How does a small protein grip a site made mostly of loops? On this acyltransferase from Pseudomonadota, a short strand lies among loops rich in glycine, alanine and valine. Such small side chains give a binder little to wrap around, so it has to make use of exposed backbone, modest hydrophobic patches and the occasional charge.

The target sequence is: VHSHALCESENIGKDSRVWAFAHILPGARLGSECNVCDNVFIENDVIIGSRVTLKCGVQVWDGITIEDDVFIGPNATFTNDLFPRSKVYPQTFSRTIIRKGASLGANCTILPGITIGMNAMVGAGAVVKRSVPP

The starting design, a 93-residue minibinder, is: GRAELYRSSAEAIQDFAEQHKEGFRERSALPEPFSVIFAAELPDGETYSHVLEAKPDENGNADIEAYVDIDDELHLAATVEFDGETFDVTAAN

Co-folded model of the target and the binder:
């Protein structure tokens, strides 16, 4: 863990690297051999598998699961509430799941409750509004 | 009209696929279907989201149905045959 990172979680797998100015909240769980680059923010209700790369500037909100071997490009944006309103708190969060082996391009946007299928490839700047159609 | 849009999407699909050929090759070598999502600005000046649904076969080839998102509805814009090296893109009508 880099000396300028704030890693508050004790559930970080072996050989994972946390770089400068990354902030990981106590409840987060990360597997082994992950790379958490500069300025990444990871909330509490987050499950991240092994060999995951989070490039600079990604925020991983509560309710997001990222499976093994996923690559998330710089400044990719997750959202977790389609219609956020002050003082309205959902009883359950929409779950976003990034399945094993998926690649998310730089500056893409993932809307709430979306599943990105195994080995899927999201191009830079894409806005993903729905899960993969059957 | 719509047919012209699909031809434009087919060109964008070809360009994207060629730029990411190794990713398609690696994924097509696995038996599981996979999806590709990308945005492209077409000649009408508008940016469209595209969704490709790829179904690899046992030989590492893939049959791909490529959709363009118009007003939150997916429309088949092209079909793509991938043989591990070449993308054969056919625009929909």

Every structure and binding outcome here is computed, and none is measured.

At the outset, the binder's first strand pairs with the target, Ser35 and Ile37 making backbone hydrogen bonds to target Met121, and Ile37 also to target Gly123. The binder's first helix covers Met121, while its Asp69 and Asp72 form salt bridges with target Arg130 and Lys129, respectively. Each step makes one or two swaps in the template, the best binder so far.

With lysine in place of Asp69, predicted binding is greatly reduced. The aspartate pairs with target Arg130, and the variant has no dependable bound position. Setting one positive charge against another probably turns attraction into repulsion.

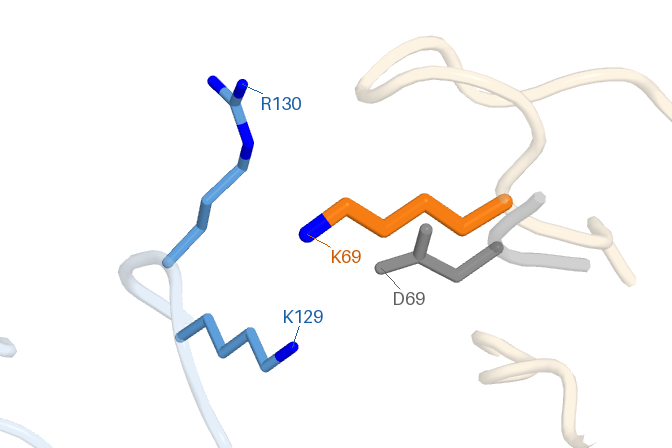
Lysine in place of Asp69 beside target Lys129 and Arg130, with the old side chain gray, the new one orange and target residues blue. In every panel, a dashed line is a polar contact in that particular model; the text counts only contacts that most of the models share.

A variant with isoleucine in place of Phe16 and leucine in place of Phe34 is predicted to bind far less strongly than the template. The rings rest against target Gly123 and Asn119, respectively, and without them the docking becomes uncertain. Either swap could be responsible.

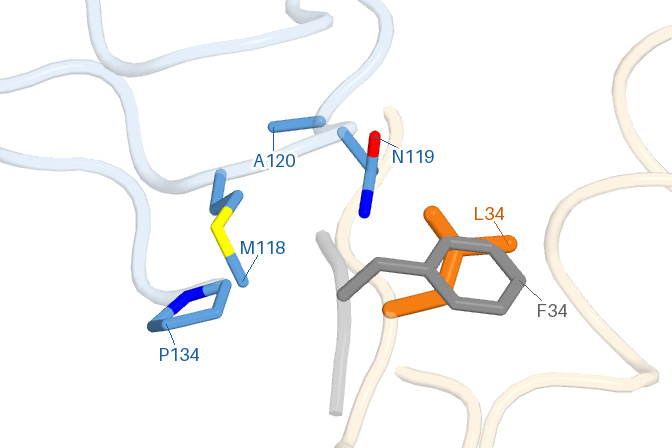
Leucine in place of Phe34, with target Met118, Asn119, Ala120 and Pro134.

For arginine in place of Glu53 and phenylalanine in place of Asp72, estimated affinity is far below the template's. Glu53 only grazes target Pro133, whereas Asp72 holds target Lys129 and Arg130. Losing the salt bridge may explain why no clear complex emerges, though the swaps are not separated.

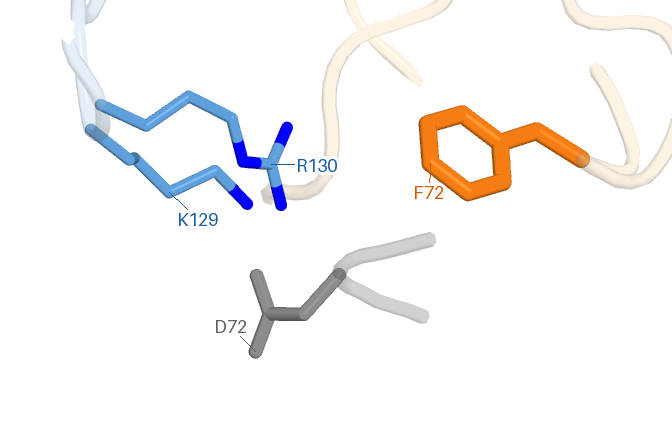
Phenylalanine in place of Asp72, overlaid on the template's pose near target Lys129 and Arg130.

Modelled binding drops sharply with isoleucine in place of Val36 and phenylalanine in place of Ser49. Val36 lies against target Met121, while Ser49, on the second strand, has no lasting target contact. Added bulk at either position might be what unsettles the complex.

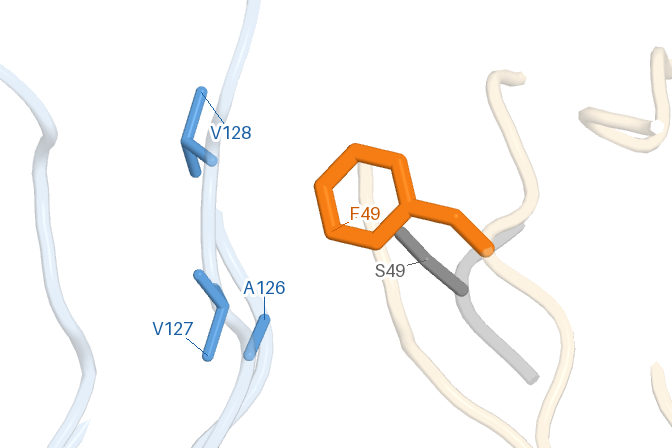
Phenylalanine in place of Ser49, with target Ala126, Val127 and Val128.

With methionine in place of Val36, the binder is expected to hold much more weakly. Its placement becomes unreliable even though the side chain stays hydrophobic. Compact, branched valine favors strands and may fit against target Met121 better than a long, flexible chain.

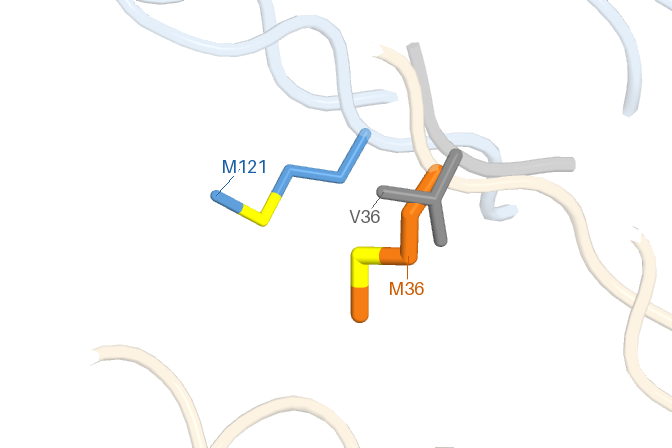
Methionine in place of Val36, next to target Met121.

Tyrosine in place of Gly23 and tryptophan in place of Ser49 give a far lower estimated affinity. Gly23, in the first helix, just brushes target Met121, and the variant finds no settled position. Either large ring could crowd the interface or disturb the binder's fold.

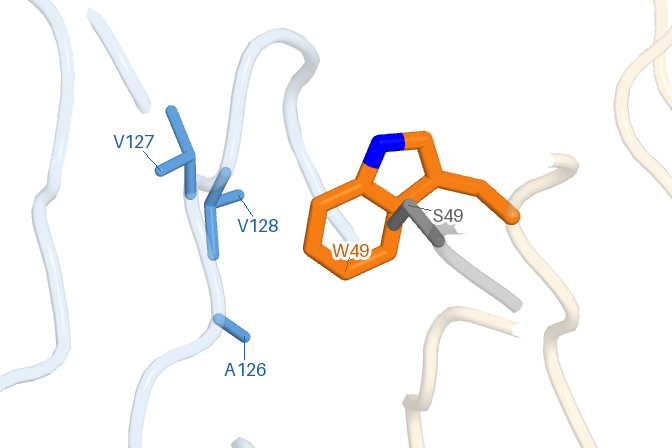
Tryptophan in place of Ser49, with target Ala126, Val127 and Val128.

Predicted binding falls steeply with glutamate in place of Ser35. Serine bonds to target Met121 through its backbone, which glutamate could also do, yet no convincing complex forms. A charge may be unwelcome among the nonpolar target residues nearby.

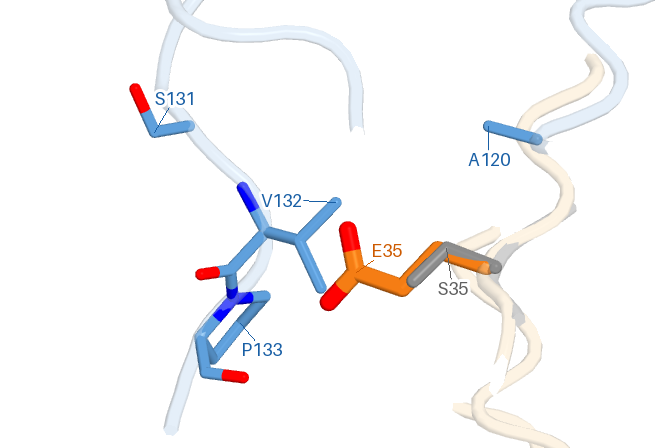
Glutamate in place of Ser35, overlaid on the template's pose near target Ala120, Val132 and Pro133.

Leucine in place of Phe34, now alone, is predicted to bind far less strongly than the template. This swap is therefore enough to unsettle the docking without any change at Phe16. A flat ring may cover target Asn119 in a way that leucine cannot.

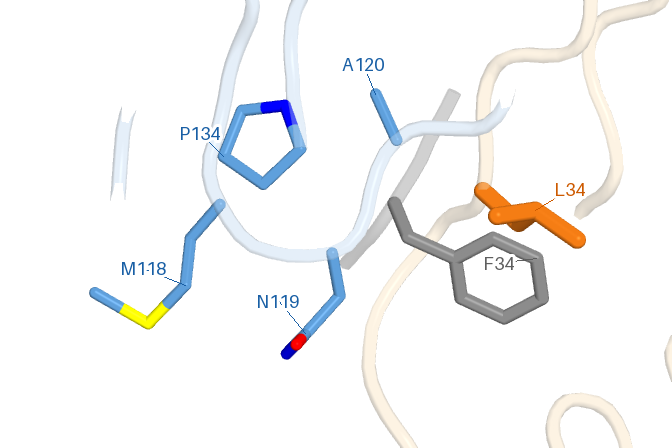
Leucine in place of Phe34, near target Met118, Asn119 and Ala120.

With glutamine in place of Phe34, estimated affinity is also much lower. An amide could in principle hydrogen-bond to target Asn119, but no reliable arrangement appears. Polar and aliphatic replacements both fare badly, suggesting that the ring itself matters.

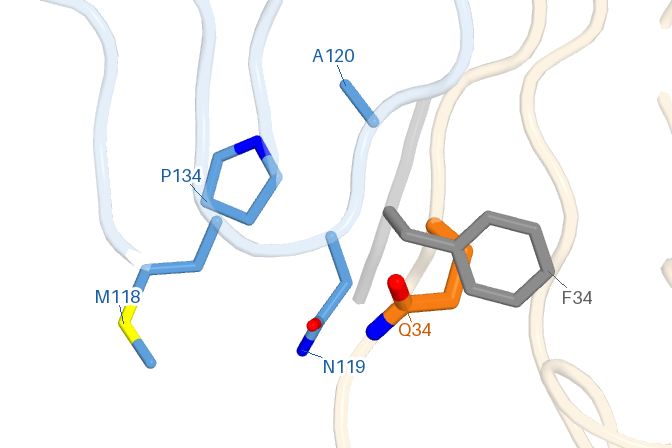
Glutamine in place of Phe34, near target Met118, Asn119 and Ala120.

Computed binding is greatly reduced by lysine in place of Asp72. This binder loop gives up the acid that pairs with target Lys129, and the complex is left ill-defined. As at position 69, charge repulsion is the likely cause.

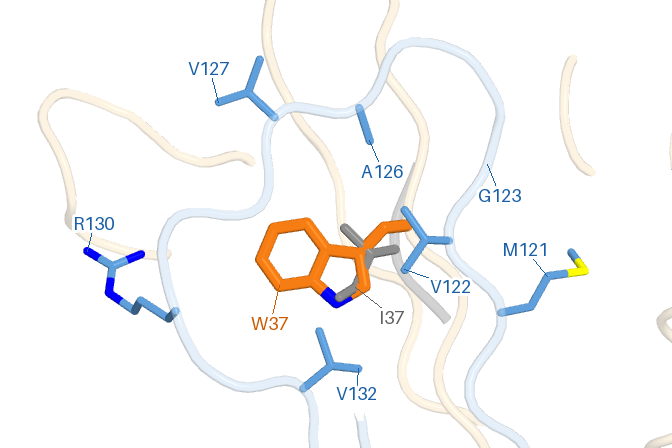
Tryptophan in place of Ile37 is shown with target Met121, Val122, Gly123 and Val132.

Wait: the order above needs correcting, so the document continues with tryptophan in place of Ile37, which is tried just before the Asp72 swap and is predicted to bind far less strongly than the template. Isoleucine pairs with the target backbone and leans on target Val128. The much larger indole probably cannot fit there, and the variant has no dependable placement.

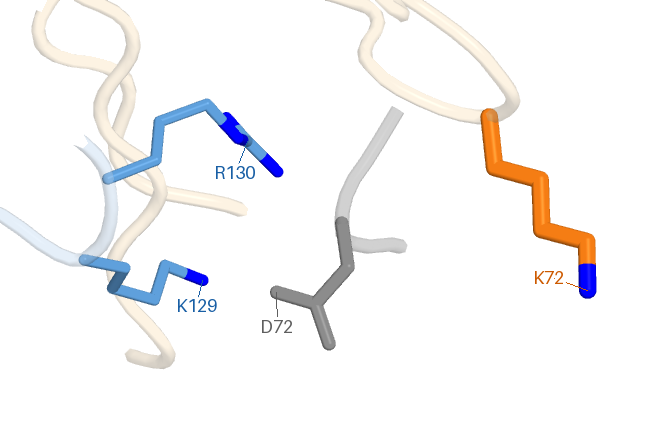
Lysine in place of Asp72, overlaid on the template's pose near target Lys129 and Arg130.

For isoleucine in place of Arg27 and valine in place of Phe38, estimated affinity is far lower. Arg27 hydrogen-bonds to target Ser103 and the Asn119 backbone and lies across Asn119 and Met121, while Phe38 only skims target Gly123 and Ala126. The lost arginine is the likelier cause of the uncertain docking, but neither swap is tested alone.

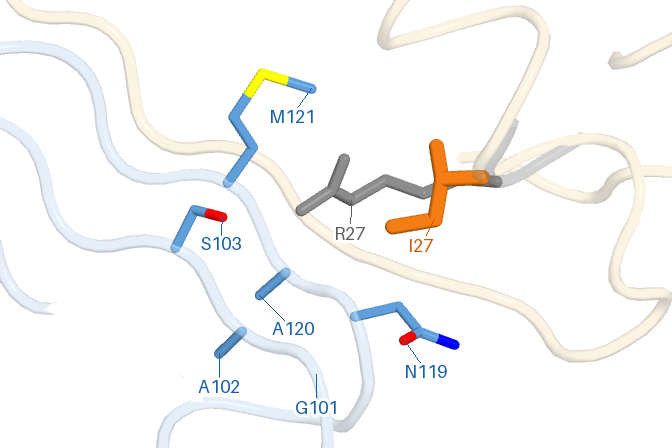
Isoleucine in place of Arg27, overlaid on the template's pose near target Ser103, Asn119 and Met121.

Predicted binding improves greatly with proline in place of Ser35 and valine in place of Ala77. Proline has no amide hydrogen, but its carbonyl can still accept a hydrogen bond, and the backbone link to target Met121 survives. Its ring also nestles against target Ala120, Val132, Pro133 and Pro134. Elsewhere, binder His20 leaves target Met121, and binder Ile37 trades target Val128 for Val132. The new packing plausibly explains the gain, though Val77, with no lasting target contact, could help through the fold. Both swaps enter the template.

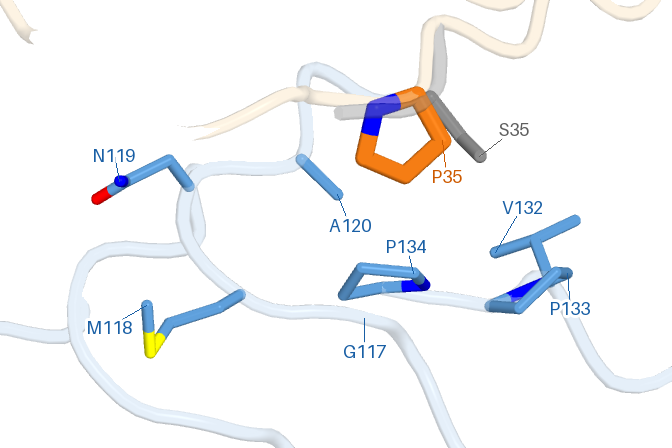
Proline in place of Ser35, with target Ala120, Val132, Pro133 and Pro134.

With threonine in place of Ile37, the variant is expected to bind far less strongly than this new template. The backbone bonds persist and binder His20 returns to target Met121, but the side chain now touches target Val122 instead of Val132. A smaller, more polar group probably fills this hydrophobic spot poorly.

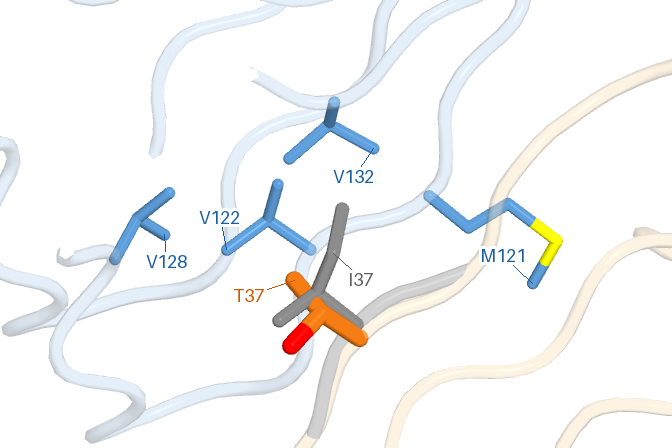
Threonine in place of Ile37, with target Met121, Val122, Val128 and Val132.

Isoleucine in place of Gly23 gives a much lower estimated affinity. The new side chain presses on target Met121, while binder Arg27 loses that contact and gains a hydrogen bond to the target's Gly101 backbone. The extra bulk may displace a more useful neighbor.

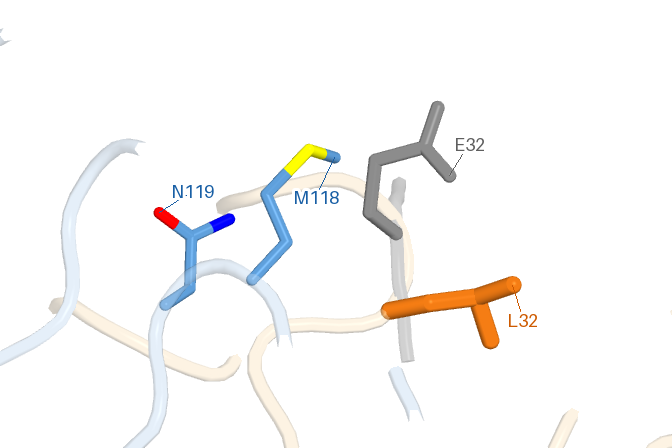
Leucine in place of Glu32, overlaid on the template's pose near target Met118 and Asn119.

In the step just before the Gly23 swap, leucine in place of Phe24 and leucine in place of Glu32 greatly reduce predicted binding. Phe24 covers target Met121, whereas Glu32 sits in a loop without lasting target contact. The missing ring may be why the docking becomes uncertain, though either swap could contribute.

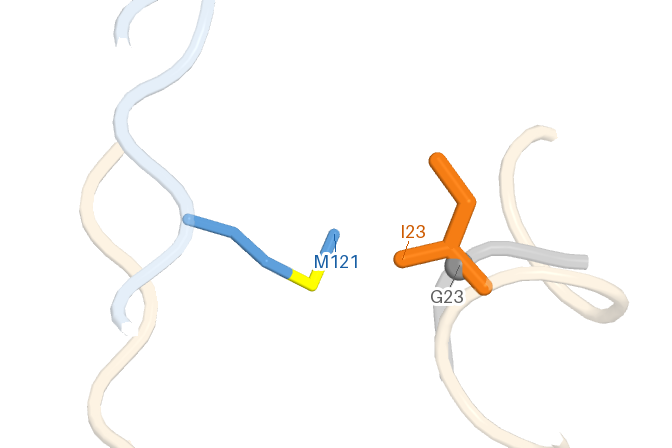
Isoleucine in place of Gly23, next to target Met121.

With glutamine in place of Asp69, the variant is predicted to bind less strongly. The salt bridge to target Arg130 gives way to a faint touch on target Lys129, and new packing of binder Pro33 on target Pro134 does not compensate. The negative charge itself appears useful.

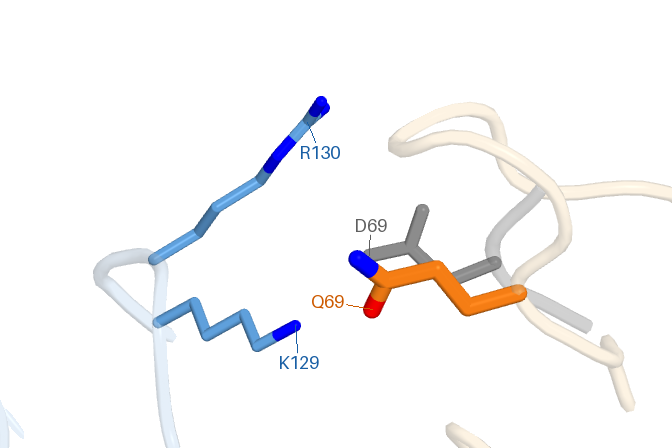
Glutamine in place of Asp69, with target Lys129 and Arg130.

For aspartate in place of Ala39, estimated affinity is higher than the template's. Alanine hardly reaches target Ala126, whereas aspartate rests against it and hydrogen-bonds to the backbone of target Val127, probably securing this end of the binder strand. The swap is kept.

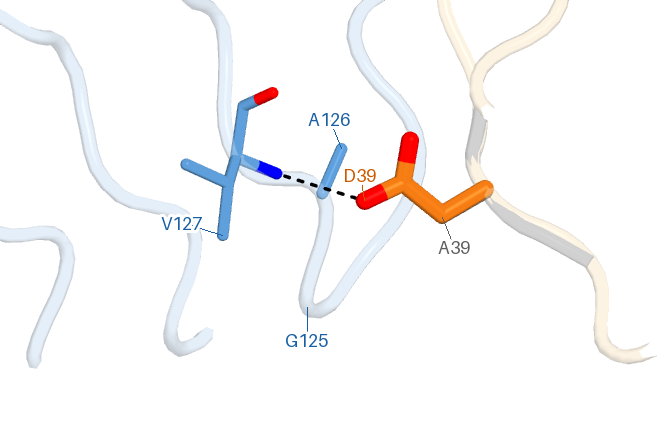
Aspartate in place of Ala39, with target Gly125, Ala126 and Val127.

The best design overall carries Pro35, Asp39 and Val77. Its interface is modelled with confidence, and it is predicted to bind far better than the start.

Its sequence is: GRAELYRSSAEAIQDFAEQHKEGFRERSALPEPFPVIFDAELPDGETYSHVLEAKPDENGNADIEAYVDIDDELHLVATVEFDGETFDVTAAN

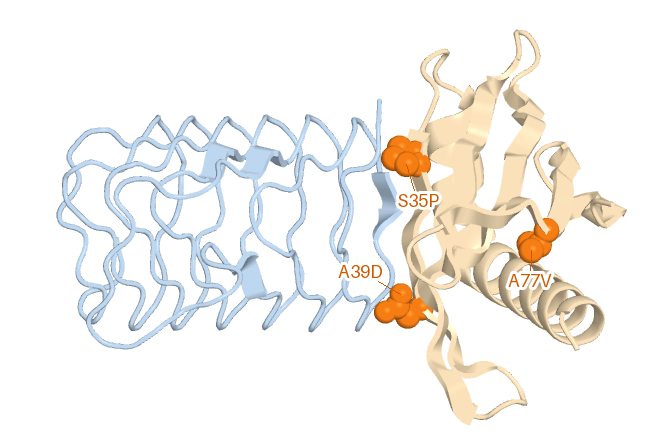
The final complex, with the target pale blue, the binder pale orange and the changed side chains as orange spheres.

The predictions favor a binder strand that pairs with the backbone of target Met121 and Gly123 and carries closely fitted side chains: an aromatic ring at 34, proline at 35, compact valine at 36, hydrophobic isoleucine at 37 and a hydrogen-bond acceptor at 39. On the binder's helix, they favor keeping Phe16, Phe24 and Arg27, although these are only changed alongside other residues, and leaving position 23 small. Acids at binder positions 69 and 72 suit the target's basic loop. The things to avoid are positive charge facing that loop, negative charge at 35, polarity at 37, and extra bulk at 23, 36 or 37.